Q: The target is sirohydrochlorin chelatase from Larsenimonas: MKTAYVLMAHGSPDTQWQQPFQELEAHLKQRAEARVEMAYMELCDPLLEDTIANLDKEGFERIDILPLFFAVGRHLRKDVPAQIEAMSERHPGLSIQLMPPVGQHPAFTDALIRIIEEGIGGQNVD

The starting binder is a 66-residue minibinder: SALVRRLTEQIAFAQREIARLLRRGDPEDEKELDIAGDALMVAALLRAQVRRELRARGLTEDDEDQ

Here is the predicted structure of the unmutated complex.
């Protein structure tokens, strides 16, 4: 199954807020064997809906969306699920799945623990 | 590395802007605070990952990437 991964952020007209996401996208594209794209819900390009439409045209069959949101708010509870439902209806041959937000992923907890352990002991205390 | 330096600047910018928005205390800034917090976290995690990758190669933060 041809699968793409879409990193999703809120979007902002201030390009300085986009820079960390652009750095992450570039870093991942050099490491990942899978197709990775960065997309935004609003206010800057590329928009999520445009990214989904392009991937559909390229023959992808599954899109997994990773929200890069660390707080759970109205977007994750309502706006994003509604947007995904609408896009699924417009692209019936495409499986669009919302992954859990990054802050809820066990690997995120592992990264925090690793960072804390490195700071506490200079790497070798525990 | 140039990436570590860029991420450090992005972290500093986000920290300053979050502090400014919190001092202002305007409820209309809530969305920008969420965006800033997410951007800060991404920059910080990526910098930690890049530093780990450099250490695995025997390099330091000040080395020029090739």

A: All structures and binding outcomes here are computed predictions, and none has been measured.

Q: Is the binder predicted to be worse after A44V, in its second helix?

A: No, it is predicted to bind better. Neither alanine nor valine keeps a steady contact with the target, so the contacts don't explain the gain. This mutant becomes the current lead.

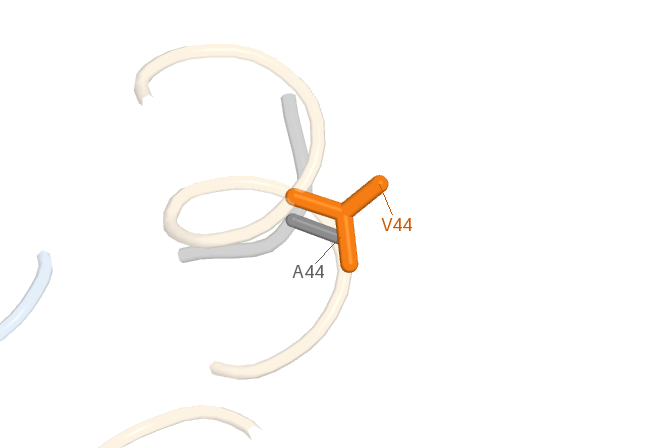
A44V, with no target residue close enough to draw; close-ups show old side chains in gray, new ones in orange and target residues in blue. Throughout, dashed lines are the polar contacts of just the one model drawn; some don't hold up in repeat predictions, and the text doesn't count them.

Q: Is D65P, in the binder's tail, likely to harm binding?

A: No, it is likely neutral. Neither residue has lasting contact with the target, and a loop can plausibly absorb proline's rigidity. The current lead keeps D65.

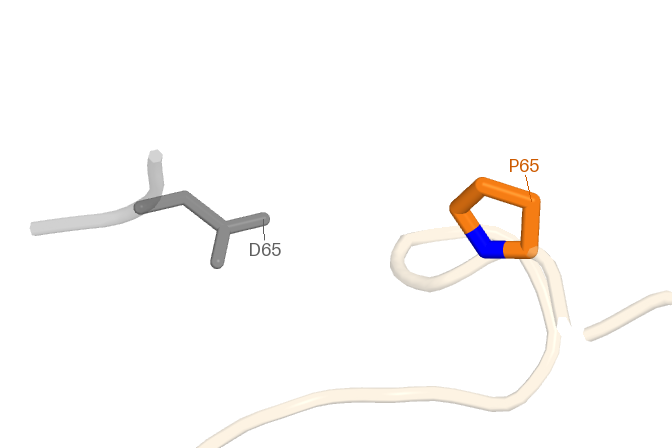
D65P, with the old binder laid onto the new pose and no target residue near enough to show.

Q: Is A36M, in the second helix, deleterious to binding?

A: Yes, it is predicted to be deleterious. Methionine rests against the target's W17 as alanine does, but the binder's neighboring I35 loses the target's S12. The longer side chain may nudge the helix without gaining a new partner. A36 stays.

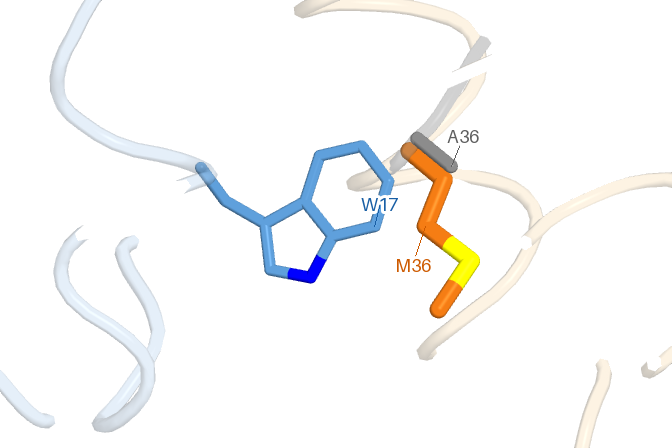
A36M beside the target's W17.

Q: How is binding affected by V44A with L45V, both in the second helix?

A: Negatively, in the model. The binder's L45 lies against the target's F108 and I115, whereas the shorter valine only grazes F108. That suggests lost hydrophobic packing, but V44A also undoes the earlier gain, so the blame can't be divided. Neither is kept.

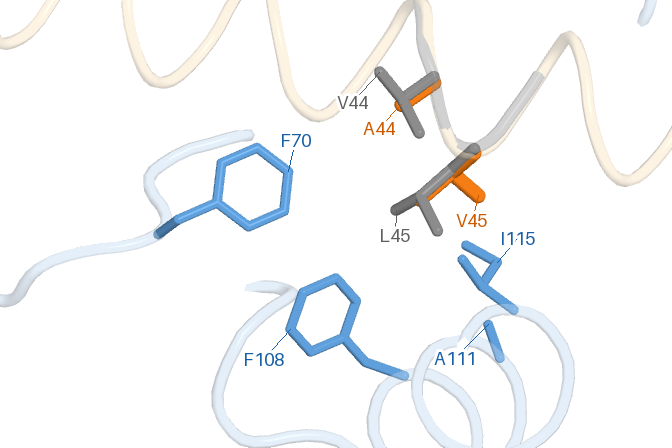
L45V and V44A, with the target's F70, F108, A111 and I115.

Q: A colleague thinks the mutant with R6N, E17L and L59V binds more poorly than the current lead. Does the prediction agree?

A: Yes, predicted binding is far worse, and the mutant has no reliable placement on the target. In the current lead's first helix, R6 forms a salt bridge with the target's E23 and E17 lies against the target's W17, while L59 sits in a loop with no steady partner. Asparagine cannot supply that charge pairing, but no single replacement can be blamed. All are dropped.

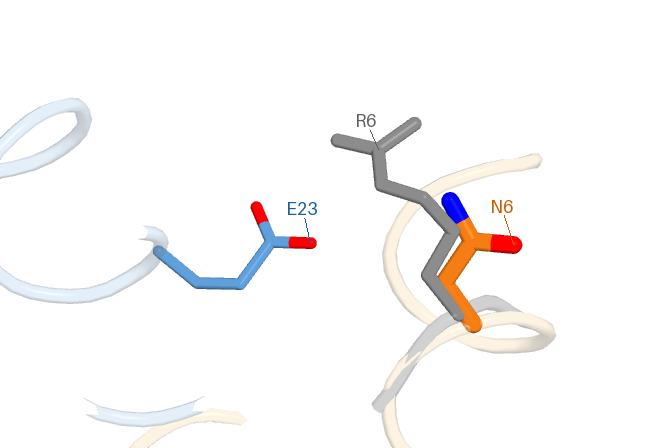
R6N near the target's E23, with the mutant laid onto the earlier design's pose.

Q: Is the binder a worse one after E17M alone?

A: Yes, it is predicted to bind worse. Both glutamate and methionine touch the target's W17, so the contacts leave the loss unexplained. A more hydrophobic residue beside a tryptophan is not automatically an improvement. E17 stays.

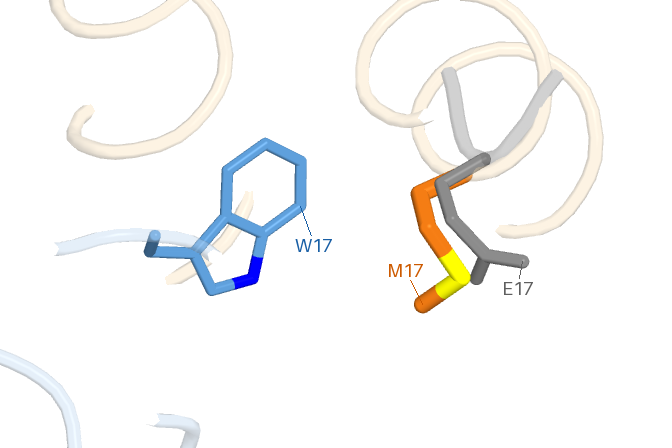
E17M next to the target's W17.

Q: Are A36I and L46V, in the second helix, likely to be harmful together?

A: Yes, likely very harmful. Isoleucine retains alanine's contact with the target's W17. The binder's L46, however, spans the target's E23, L24 and H27, and valine reaches only L24. The binder's Q10 also loses its hydrogen bond to the target's E23. Leucine's reach probably matters, though both new residues are also beta-branched, which helices tend to disfavor. The pair is dropped.

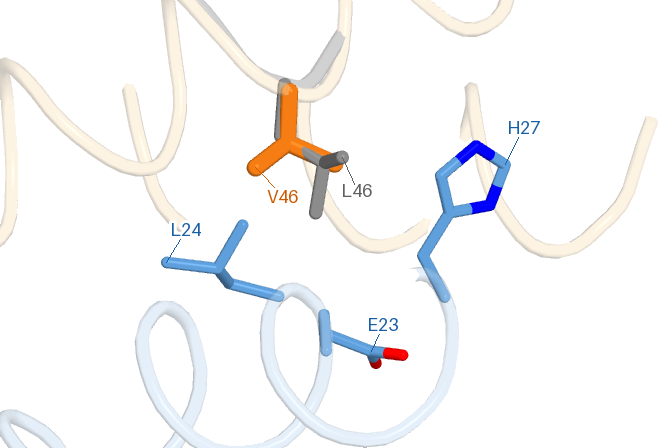
L46V with the target's E23, L24 and H27.

Q: Is K31Y with A48D, again in the second helix, deleterious?

A: No, the pair is predicted to be advantageous. The binder's K31 has a salt bridge with the target's E42. Tyrosine instead hydrogen-bonds to E42 and the backbone of the target's G11, and rests its ring against the target's H10 and L43, though the binder's I35 loses H10.

At binder position 48, alanine touches the target's I115, while aspartate forms a salt bridge with the target's R114, despite lying near the like-charged E118. Either replacement could account for the gain. Both enter the current lead.

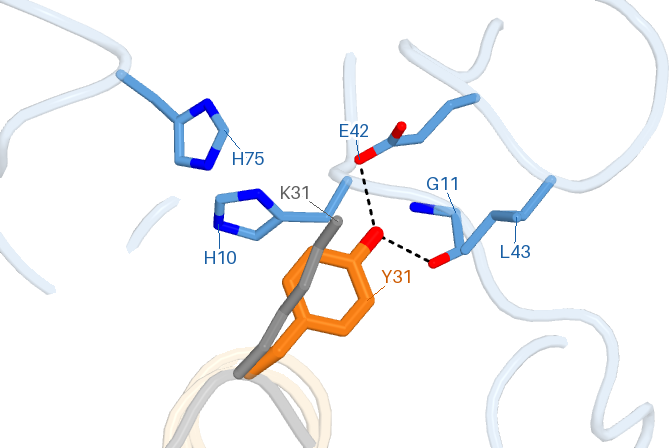
K31Y among the target's H10, G11, E42, L43 and H75.

Q: How is binding affected by T8S in the first helix with Q49E in the second?

A: It isn't, really, according to the prediction. Binder position 8 has no steady target contact either way. Glutamine at 49 just brushes the target's R31, and glutamate makes a salt bridge with it, yet no clear benefit follows. The current lead is unchanged.

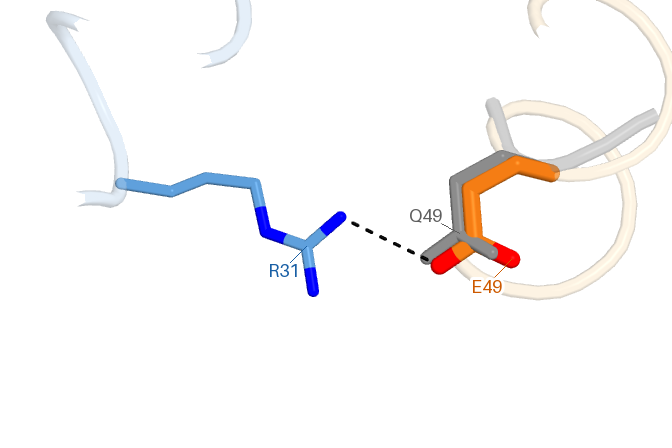
Q49E and the target's R31.

Q: Would my colleague be right to expect poorer binding from F13H, V42Y and Q49R together?

A: Yes, binding is predicted to be far poorer, with no dependable bound arrangement. In the current lead, F13 covers the target's Q16 and W17, and V42 nestles among the target's P20, F21, L24 and L68. Tyrosine may be too large for that hydrophobic hollow, histidine is more polar than phenylalanine, and arginine at 49 could repel the target's R31. Their effects can't be separated, and none is kept.

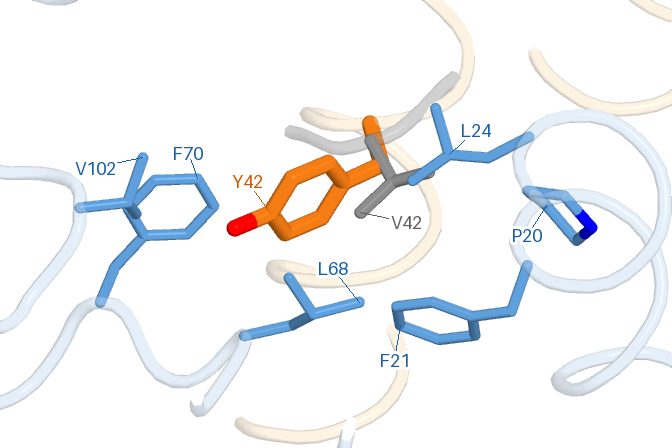
V42Y with the target's P20, F21, L24, L68, F70 and V102.

Q: Is the binder worse than the current lead after D38Y and L46F, both in the second helix?

A: Yes, it is predicted to bind much worse. The binder's D38 touches the target's F69 and hydrogen-bonds to its H10 and the backbone of F70. Tyrosine contacts all of them but loses those bonds. Phenylalanine at 46 keeps leucine's partners, and the binder's I35 regains the target's H10, but the binder's E53 loses its hydrogen bond to the target's H27. Added bulk apparently fails to make up for the polar contacts. Both are dropped.

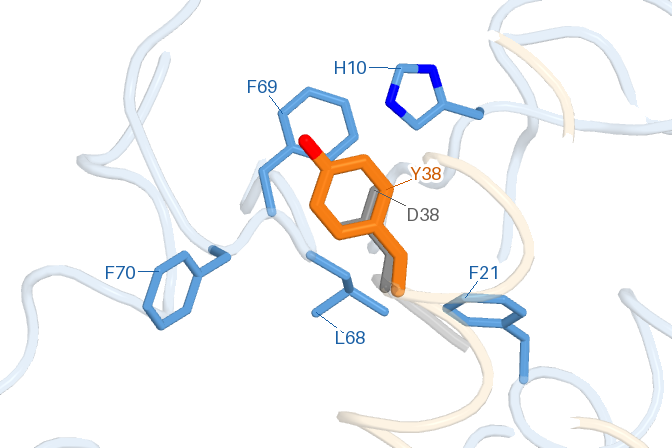
D38Y with the target's H10, F21, L68, F69 and F70.

Q: Is L45K likely to be harmful?

A: Yes, likely severely so, and the model can no longer place the binder with confidence. Leucine sits against the target's F108, and lysine would bring a charge onto that nonpolar surface. With only this replacement made, the result suggests the position needs a hydrophobic side chain. L45 stays.

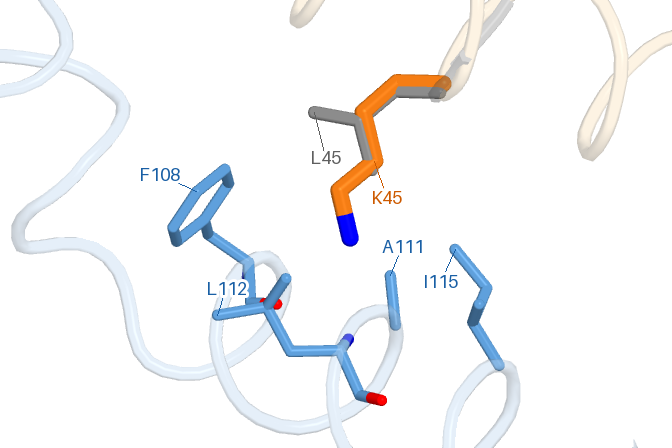
L45K near the target's F108, A111, L112 and I115, with the mutant laid onto the earlier design's pose.

Q: Is Q49E by itself deleterious?

A: No, it is predicted to be neutral. The salt bridge to the target's R31 appears again, and the binder's I35 picks up the target's H10. An exposed charge pair may gain little over contact with water. The current lead keeps Q49.

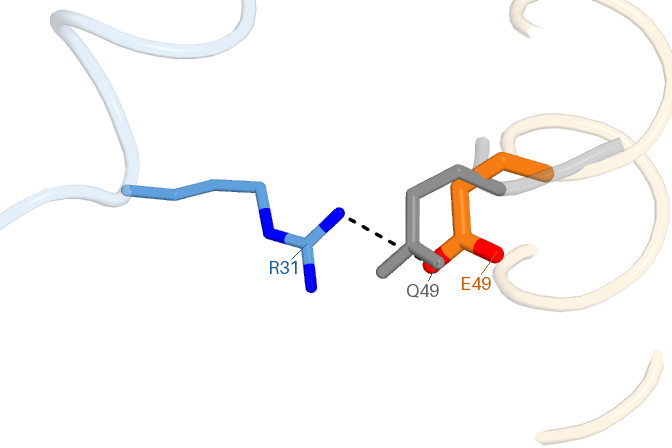
Q49E on its own, with the target's R31.

Q: How is binding affected by Y31K with the tail replacements E61D and D65P?

A: Hardly at all, in the model. Lysine gives up tyrosine's packing and hydrogen bonds around the target's H10, G11 and L43, but restores the salt bridge with its E42. The tail positions have no steady target contact before or after. This hints that A48D contributed to the earlier paired gain, although the tail replacements blur the comparison. Nothing is carried forward.

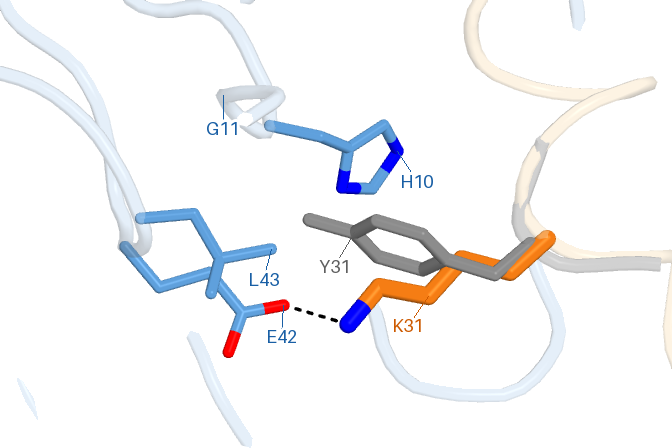
Y31K with the target's H10, G11, E42 and L43.

Q: My colleague suspects that combining A2S, near the binder's start, with Q49E and D65P weakens binding. Is that the prediction?

A: No, this mutant is predicted to bind more strongly. Glutamate again turns a glancing contact with the target's R31 into a salt bridge, while binder positions 2 and 65 remain without steady partners. Q49E and D65P each look neutral alone, and A2S has no separate test, so the contacts don't settle why the combination helps. All three join the current lead.

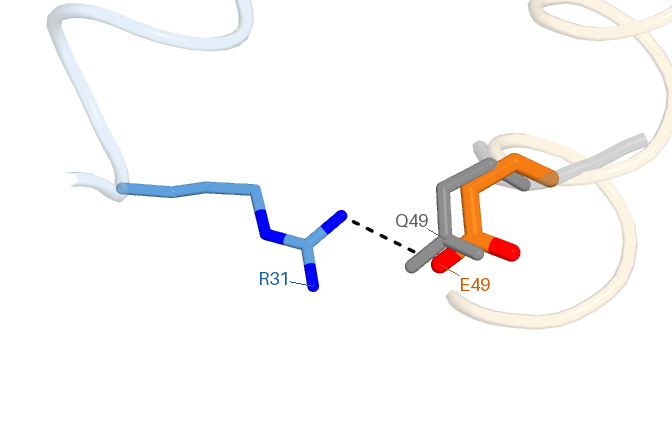
Q49E in the combined mutant, beside the target's R31.

Q: Is the binder worse after Y31F, L46V and E49Y?

A: Yes, it is predicted to be far worse. Without tyrosine's hydroxyl, binder position 31 makes no hydrogen bonds and rests on the target's H10 and H75. Valine at 46 again holds only the target's L24, losing E23 and H27. Tyrosine at 49 trades the salt bridge with the target's R31 for a hydrogen bond and leans on H27, to which the binder's E53 no longer bonds. L46V is a recurring suspect but is never isolated. All are dropped.

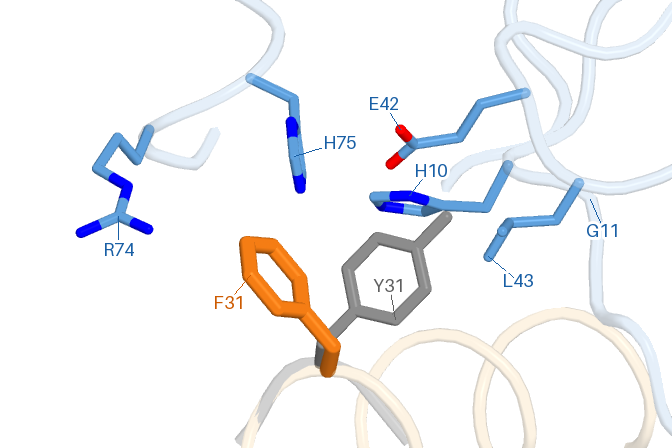
Y31F with the target's H10, G11, E42, L43, R74 and H75.

Q: Are Y31F, A36K and R52W, all in the second helix, likely to be harmful together?

A: No, they are likely neutral overall. Phenylalanine again trades hydrogen bonds for packing on the target's H10 and H75. Lysine at 36 still touches the target's W17, and tryptophan at 52 keeps contact with its R114 while removing a like-charge pairing.

The binder's E32 and I35 lose the target's W17, and I35 also loses S12, while the binder's D34 gains the target's A71 and its D38 and V42 gain packing on F70. Gains and losses may cancel, and position 36 can evidently take a long side chain in this setting. The current lead stands.

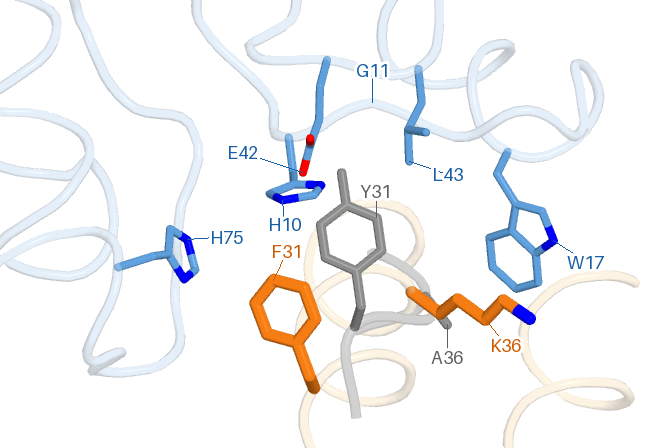
Y31F and A36K with the target's H10, G11, W17, E42, L43 and H75.

Q: Is D48P deleterious?

A: Yes, it is predicted to be strongly deleterious, leaving no trustworthy model of the complex. Aspartate pairs with the target's R114 and touches its I115. Proline removes that charge and, lacking a backbone NH, probably disrupts the second helix. D48 stays.

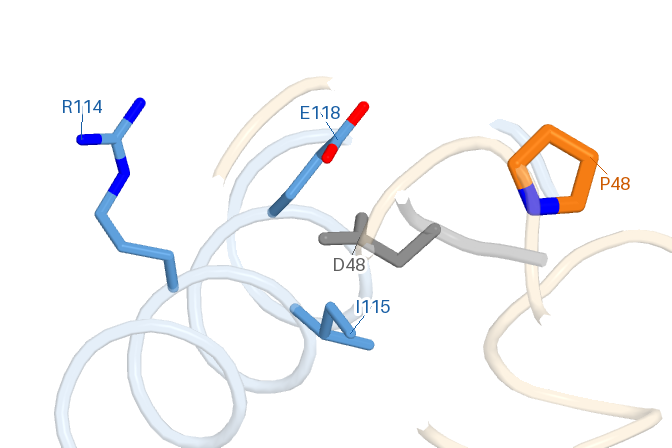
D48P with the target's R114, I115 and E118.

Q: Which design is best overall?

A: The one carrying A2S, K31Y, A44V, A48D, Q49E and D65P. It is predicted to bind far better than the starting binder, with a confidently modelled interface: SSLVRRLTEQIAFAQREIARLLRRGDPEDEYELDIAGDALMVAVLLRDEVRRELRARGLTEDDEPQ

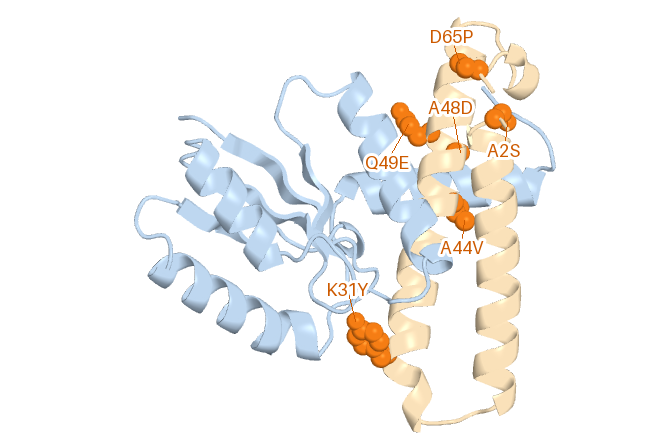
The final complex, with the target pale blue, the binder pale orange and side chains that differ from the start as orange spheres.

Q: What does this target want from a binder?

A: The predictions favor a hydrophobic center on an unbroken second helix. The binder's M41 and L45 cover the target's F108, a compact V42 fits among the target's P20, F21, L24 and L68, and L46 reaches across its E23, L24 and H27. The binder's F13, A14, E17, I35, A36 and A39 surround the target's W17, and methionine at either 17 or 36 is unfavorable. Valine is preferred to alanine at binder position 44, for reasons the contacts don't reveal.

Around that center, the favored design has polar partners: binder R6 and Q10 for the target's E23, binder D38 for the target's H10 and F70 backbone, binder D48 for the target's R114, and binder E49 and E53 for its R31. Binder position 31 accepts tyrosine, lysine or phenylalanine in some combinations.

The clearest predicted things to avoid are lysine at binder position 45 and proline at 48. Shortening L45 or L46 and putting large aromatics at 38, 42 or 46 also look unfavorable, though that evidence comes only from combined replacements.